Antibody Fv mutants against a Lactobacillus S24 family peptidase

The surface that this antibody Fv covered on its target, an S24 family peptidase from Lactobacillus, was a patch of strands and adjoining loops. The strands offered aromatic and aliphatic side chains and a lysine, while the loops added prolines, asparagines, an isoleucine and an arginine. All structures and outcomes here were computed, so every effect on binding is a prediction and not a measurement.

Target sequence: MTRKVTTIRFSGHEMEPEIMPGDTLYIEDNKHVKPGDIVITTTDDEPLVIGHYFKVNRKDVLFPSNPAYGPCILKNGEIERIIGKVIGLARSLRTEDKQHEPN

Starting Fv: VH: QVQLVQSGAEVKKPGASVKVSCKASGYTFGPYFINWVRQAPGQGLEWMGWIFPFNGGTNYAQKVQGRVTMTADTSTSTAYMDLRSLRSDDTAVYYCARLEYGSEDEDLSSRHVWGQGTTVTVSS VL: DIVMTQTPLSLSVTPGQPASISCKSSQSLLDSNGYNYLYWYLQKPGQPPQLLIYEASNRASGVPDRFSGSGSGTDFTLKISRVEAEDVGIYYCMQYYSLNITFGQGTKVEIK

The two are predicted to dock like this:
């Protein structure tokens, strides 16, 4: 089965250091989530929520990689509205300090 | 079997710190909360906070906020609770617990697991 | 925080007689799927708490059928149909509706 993959440029800090601001995320349109998958979704309260998915106390919970951010408990039905699963990322290695190379 | 084994009893003076360990076995340590609960002599159970070992995230009860640090070492499957600036009313038995309940599972008792308890005595 | 209130706080029972313990929560513990996040524990002298009832009404593995739980939302009851000497200890209700746990004050059950 071929699933659609879309991209989003991520700007948040909640997945640091695993996902950094400026990373491009590759998101598979797949609603069959497994424990540990990185899920990205919209909730009633937030336009974009991302985290590692776990089922805790019968609740669907997204855990950010950055411990400074708390878990997000998805309300009943919100798991049905996920954007998808993050299956990869791309990160630019272009920096301002690459001006010189040894000869 | 799922098991939580805690470090031994401690006797401390006021103003000192104590660090209680809780070694987990029989399950994948990371994706399950470890809760810390204490019980002063003759008193009820008091929740102190949780740690999520997967990312090191914590949440502390207001009463101990600022004096407690909970950590986890996933390489040894061990959780720690460090309580500082000890007072005599911190004298208690300290428990770690994994308090997950299953959705459809019938063997819920294997998911609600308590450590044996660690007695901490704070006296002058 | 969800406040849990137990009554009575102490109970003295003749062996073989029934006992009943009430637990009330400051907010509903019932989710939209019909689960009540209410748990009953027994703490026998010198032991850690042991689970008796999960999700308001389900007996944990190995718990005798003389223990039963009932109630929904904010009002819950633990019943012991015939109290035995081994049932002595302190009974706690616990909520786990949120990620932050709270306990009732405990009910001490004694044999008279």
């Amino acid at each position: 089965m071929t699933r659609k993959v879309t991209t989003i440029r991520f700007s948040g800090h909640e997945m640091e250091p695993e996902i950094m601001p400026g990373d491009t995320l590759y998101i598979e349109d797949n609603k069959h989530v497994k424990p540990g998958d990185i899920v990205i979704t919209t909730t009633d309260d937030e336009p974009l929520v991302i985290g590692h998915y776990f089922k805790v106390n019968r609740k669907d919970v997204l855990f950010p990689s950055n411990p400074a951010y708390g878990p997000c408990i998805l309300k009943n039905g919100e798991i049905e509205r996920i954007i998808g699963k993050v299956i990869g990322l791309a990160r630019s290695l272009r920096t301002e300090d690459k001006q010189h190379e040894p000869n | 079997q799922v098991q939580l084994v805690q470090s031994g009893a401690e006797v401390k003076k006021p103003g000192a710190s104590v660090k209680v360990s809780c070694k987990a076995s029989g399950y994948t340590f990371g994706p399950y909360f470890i809760n810390w609960v204490r019980q002063a002599p003759g008193q009820g159970l008091e929740w102190m906070g949780w740690i999520f070992p997967f990312n090191g995230g914590t949440n502390y009860a207001q009463k101990v906020q600022g004096r407690v640090t909970m950590t986890a070492d996933t390489s040894t499957s061990t959780a720690y609770m460090d309580l500082r600036s000890l007072r005599s009313d911190d004298t208690a038995v300290y428990y770690c617990a994994r308090l997950e309940y299953g959705s459809e599972d019938e063997d819920l008792s294997s998911r609600h697991v308590w450590g044996q308890g660690t007695t901490v005595t704070v006296s002058s | 925080d969800i406040v849990m209130t137990q009554t009575p706080l102490s109970l003295s029972v003749t062996p073989g007689q029934p006992a009943s313990i009430s637990c009330k929560s400051s907010q509903s513990l019932l989710d939209s799927n019909g689960y009540n996040y209410l748990y009953w524990y027994l703490q026998k002298p010198g032991q850690p708490p042991q689970l008796l009832i999960y999700e308001a009404s389900n007996r944990a593995s190995g718990v005798p059928d003389r223990f039963s739980g009932s109630g929904s939302g904010t009002d819950f009851t633990l019943k012991i149909s015939r109290v035995e000497a081994e049932d002595v200890g302190i009974y706690y209700c616990m909520q786990y509706y949120s990620l932050n746990i709270t306990f009732g004050q405990g009910t001490k059950v004694e044999i008279k």

HC and LC mark the binder's heavy and light chains, each numbered sequentially rather than by an antibody scheme. At the start, HC rings lay against target H52, F54, V56, F63 and P71, while the LC met target N57, R58, K59, I73 and N76. Each mutant was built on the running best, initially this Fv, and compared with it.

The LC N33D mutant brought no predicted gain or loss. The asparagine in CDR-L1 had only grazed target N76, and the aspartate grazed target R58 as well, without forming a salt bridge.

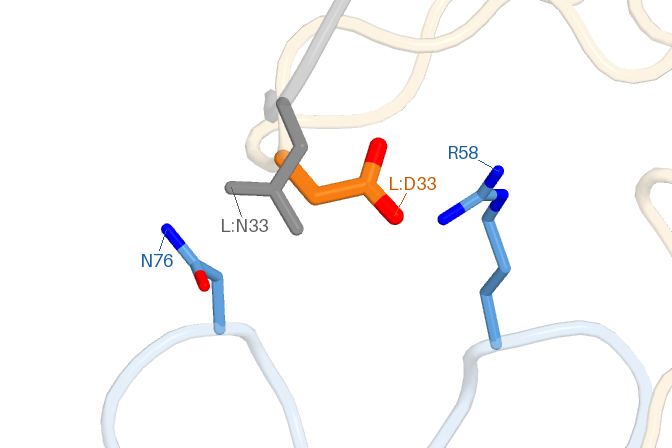
LC N33D near target R58 and N76, with the old side chain gray, the new one orange and target residues blue. Here and below, any dashes link polar atoms that lie close in one sampled model; the text counts only contacts that most of the models share.

HC N55Y weakened predicted binding. The CDR-H2 asparagine had hydrogen-bonded to the backbone of target P64. The mutant could not be placed reliably, so it is only an inference that a bulky ring was a poor substitute for the short amide.

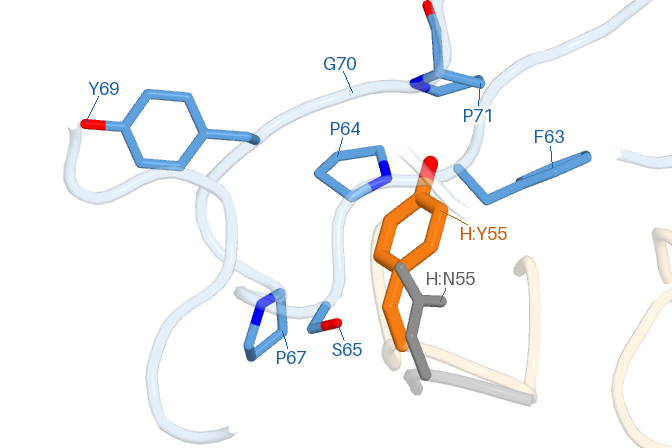
HC N55Y with nearby target residues, including F63, P64, S65 and P67.

The LC Y96S mutant's computed affinity decreased. This CDR-L3 tyrosine had rested against target N57, and serine was probably too small to supply that surface, although the modeled complex was too uncertain to show it.

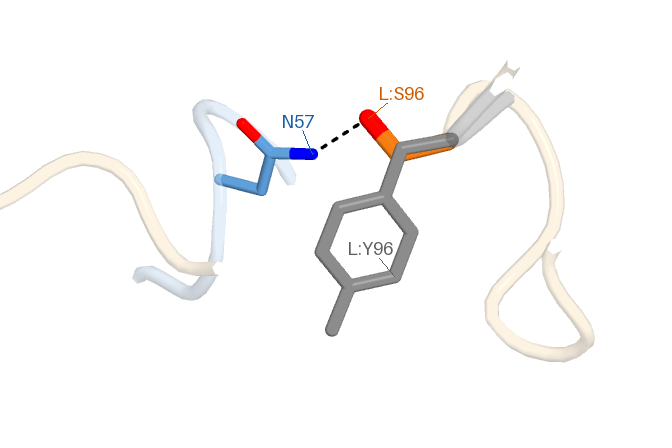
LC Y96S beside target N57.

Predicted binding under HC S103Y was roughly preserved. The CDR-H3 serine had brushed target R58, whereas tyrosine lay against target P35 and F54. The added packing gave no clear advantage and was not kept.

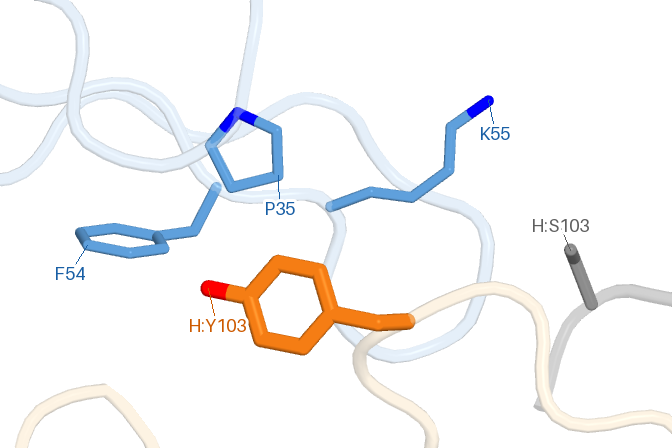
HC S103Y with target P35, F54 and K55, the old binder overlaid on the new pose.

The LC Y96K mutant was dropped, as it was predicted to bind worse. No dependable pose emerged. With both lysine and serine falling short, the flat tyrosine ring seemed to be what suited target N57.

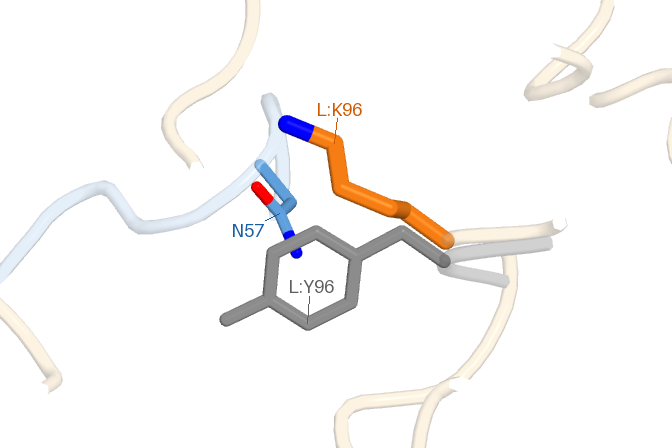
LC Y96K beside target N57.

HC Y101Q weakened modeled binding. The CDR-H3 tyrosine had made only glancing contact with target N57, and the mutant's placement was uncertain, so the contacts did not explain the loss.

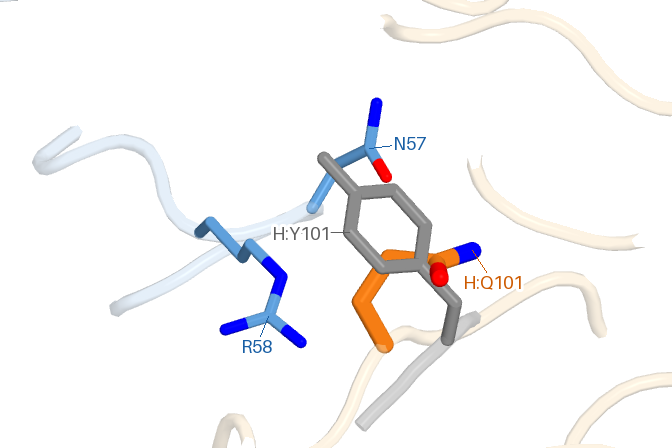
HC Y101Q with target N57 and R58.

The LC Y37K mutant's predicted affinity fell. The CDR-L1 tyrosine had leaned on target N57 and hydrogen-bonded to target K59. There was no trustworthy structure for the mutant, but a positive charge beside target R58 and K59 would plausibly be repelled.

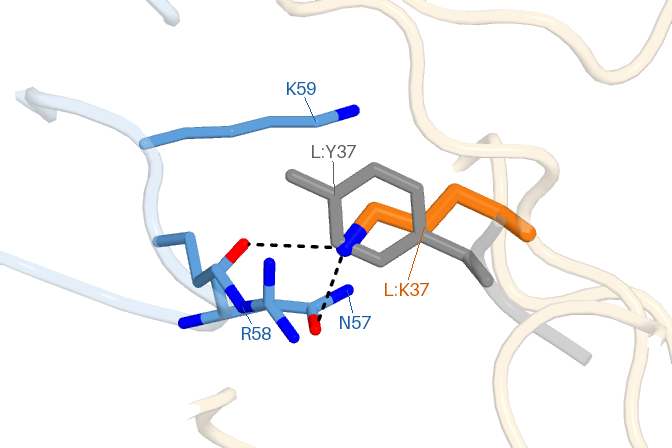
LC Y37K with target N57, R58 and K59.

Computed binding under LC L99Y was impaired. The CDR-L3 leucine had made a hydrophobic contact with target I73. The larger, more polar tyrosine may have fitted poorly there, though its contacts could not be established.

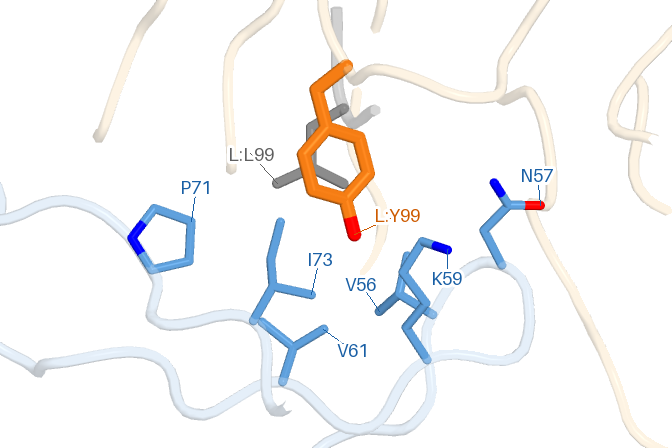
LC L99Y with surrounding target residues, including V56, V61, P71 and I73.

The HC G56P mutant came out about even in predicted binding. The CDR-H2 glycine had skimmed target P67, and proline held no lasting contact. Elsewhere the LC Y96 backbone gained a hydrogen bond to target K59, with no net benefit.

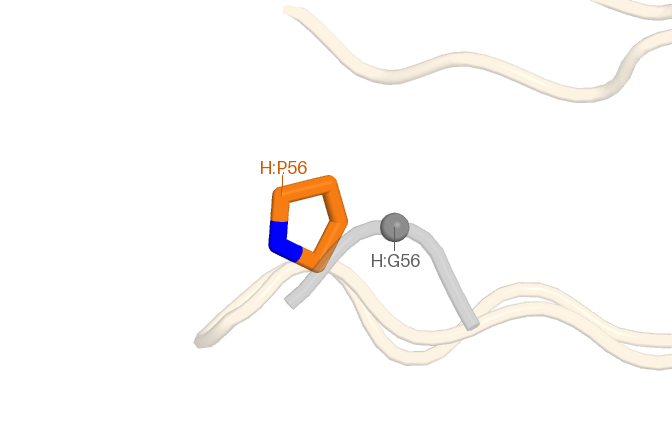
HC G56P, with no target residue close enough to be drawn.

LC N33V left modeled binding essentially unchanged. Valine, like asparagine, scarcely reached target N76. Amide, acid and hydrocarbon had now fared alike, suggesting a position peripheral to the interface.

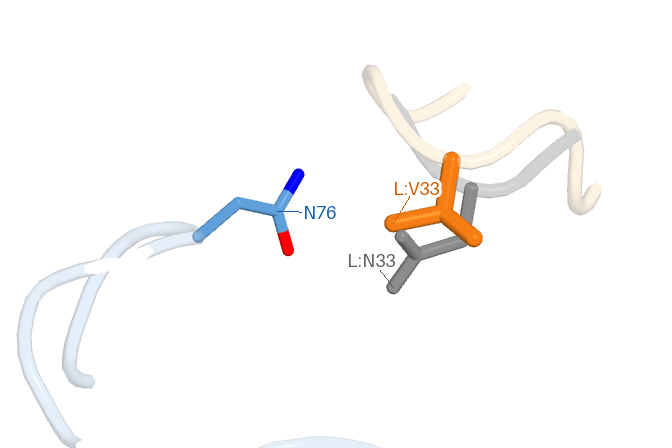
LC N33V beside target N76.

The LC Y37N mutant's predicted affinity was about maintained. Asparagine gave up the ring's packing but hydrogen-bonded to target N57 and K59. LC D31 also gained a salt bridge to target K59, and LC S32 a hydrogen bond to the target N76 backbone. These polar contacts may have offset the lost ring. The starting Fv remained the running best.

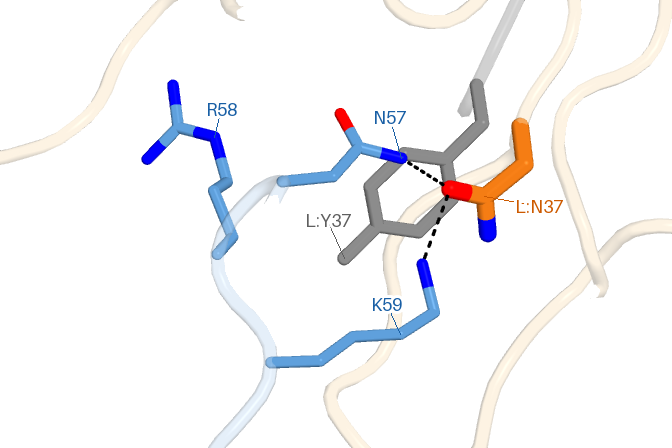
LC Y37N with target N57, R58 and K59.

Predicted binding under LC Y97L was greatly improved, and this mutant became the running best. The CDR-L3 tyrosine had hardly touched target K59, but with leucine the backbone at this position hydrogen-bonded to it. LC D31 formed a salt bridge with the same lysine, and the HC Y101 backbone gained hydrogen bonds to target N57. Because the leucine's own bond came from the main chain, the smaller side chain probably helped by letting the binder's loops settle around target N57 and K59.

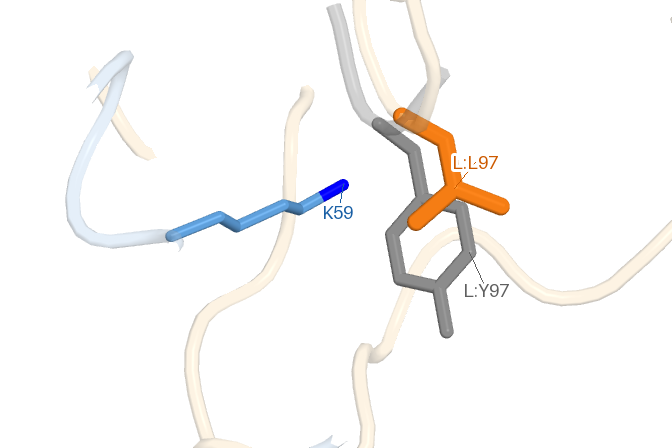
LC Y97L beside target K59.

The HC F33L mutant was a keeper, predicted to bind better, and the mutation joined LC Y97L in the running best. The CDR-H1 phenylalanine had pressed against target V56 and F63, while leucine only brushed V56. HC Y101 lost packing and a hydrogen bond to target N57, but LC Y39 and the LC Y96 backbone gained hydrogen bonds to that residue, and LC L99 now reached target V56. Trimming the HC side chain may have let the LC sit more snugly.

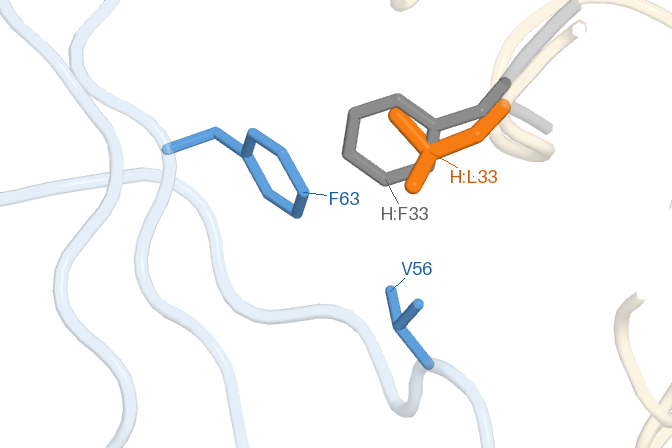
HC F33L with target V56 and F63.

LC L99F sharply weakened predicted binding. Phenylalanine kept the leucine's contacts with target V56, P71 and I73 and added target V61. Other contacts appeared too, including a hydrogen bond from the HC Y101 backbone to target N57, but those from LC Y39 and LC Y96 to that residue vanished. As perhaps with tyrosine, the ring's bulk may have displaced neighboring LC residues.

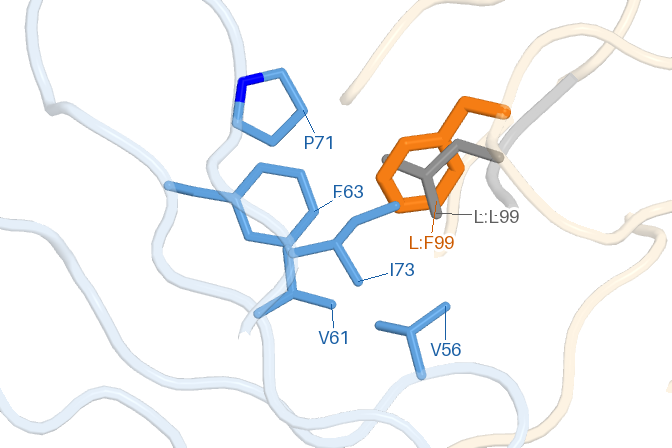
LC L99F with target V56, V61, F63, P71 and I73.

The HC E100F mutant's computed affinity decreased. The CDR-H3 glutamate had lightly touched target V56. Phenylalanine packed against target N57 and made a main-chain hydrogen bond with it, while HC Y101 gained packing on target V56. These added contacts left the decline unexplained.

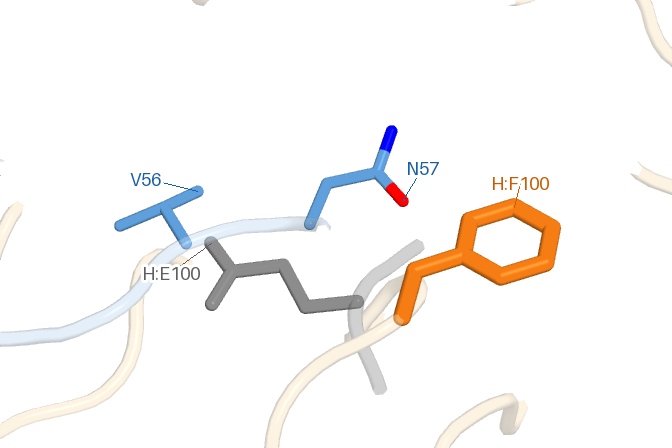
HC E100F with target V56 and N57.

Modeled binding under LC L99T was severely impaired. Threonine lost the leucine's contact with target V56 and only grazed target P71 and I73, and a new hydrogen bond from LC S32 to the target N76 backbone did not compensate. Since larger rings had also fared worse, this hydrophobic patch appeared to need something close to leucine in size and shape.

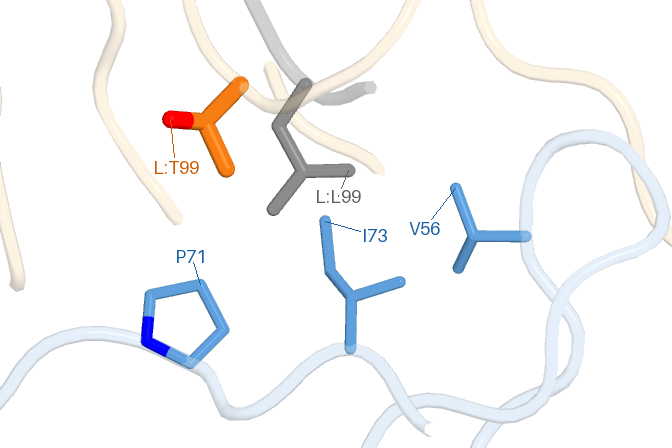
LC L99T with target V56, P71 and I73.

The LC Y37E mutant was dropped, with far worse predicted binding. In the running best, the tyrosine lay along target N57, R58 and K59 and hydrogen-bonded to the N57 backbone. Glutamate hydrogen-bonded to target N57 and formed a salt bridge with target K59, and LC S32 gained contacts with target K75 and N76. However, LC D31 lost its salt bridge to target K59, LC E55 its packing on target R58, and LC Y96 its backbone bond to target N57. The new charge apparently competed with an existing partner and unsettled the network. Both charges tried here had now done harm, whereas neutral asparagine had been tolerated in the starting Fv.

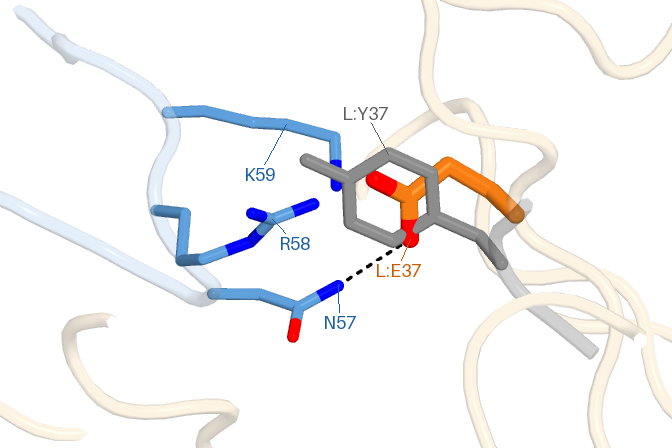
LC Y37E with target N57, R58 and K59.

HC F52N greatly weakened computed binding. The CDR-H2 phenylalanine had nestled against target F54 and F63, which asparagine hardly reached. HC L33 and HC W50 picked up contact with target F63, and LC N33 with target N76, but these seemed unable to replace an aromatic ring against the target's own rings.

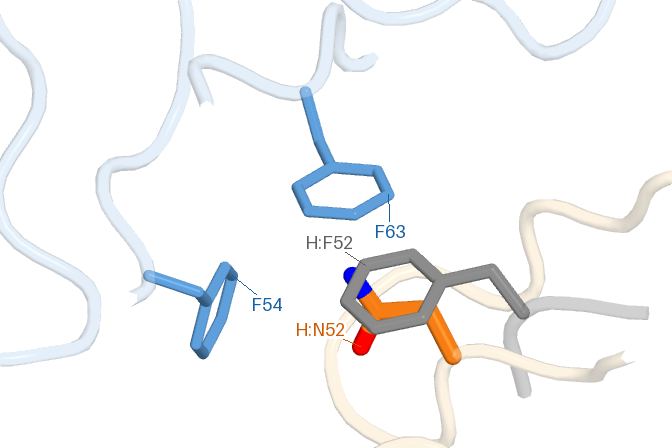
HC F52N with target F54 and F63.

The best design overall carried LC Y97L and HC F33L. It was predicted to bind far better than the starting Fv, and its interface was modeled with confidence.

Final Fv: VH: QVQLVQSGAEVKKPGASVKVSCKASGYTFGPYLINWVRQAPGQGLEWMGWIFPFNGGTNYAQKVQGRVTMTADTSTSTAYMDLRSLRSDDTAVYYCARLEYGSEDEDLSSRHVWGQGTTVTVSS VL: DIVMTQTPLSLSVTPGQPASISCKSSQSLLDSNGYNYLYWYLQKPGQPPQLLIYEASNRASGVPDRFSGSGSGTDFTLKISRVEAEDVGIYYCMQYLSLNITFGQGTKVEIK

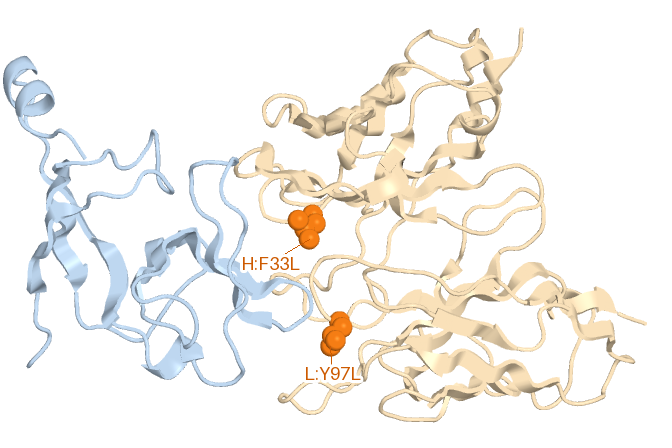
The final complex, with the target pale blue, the binder pale orange and the side chains of HC F33L and LC Y97L as orange spheres.

The predictions favored a binder that met the target's nonpolar surface with well-fitted hydrophobic side chains. HC F52 supplied an aromatic ring against target F54 and F63, alongside HC P31, W50 and F54, and LC L99 supplied a medium-sized aliphatic side chain against target V56, P71 and I73. The small amide of HC N55 suited the target P64 backbone. Target N57, R58 and K59 were best served by tyrosines at LC 35, 37, 39 and 96, with the acids LC E55 and LC D31 paired to the arginine and the lysine respectively. Leucine was preferred to the original rings at LC 97 and HC 33, probably because it let this polar network form.

The predictions argued against a charge at LC 37, a ring or a small polar residue at LC 99, bulky aromatics at HC 55 or HC 100, and removal of the rings at HC 52, HC 101 or LC 96. Extra contacts alone did not ensure better predicted binding, least of all when they came at the cost of the LC hydrogen bonds to target N57.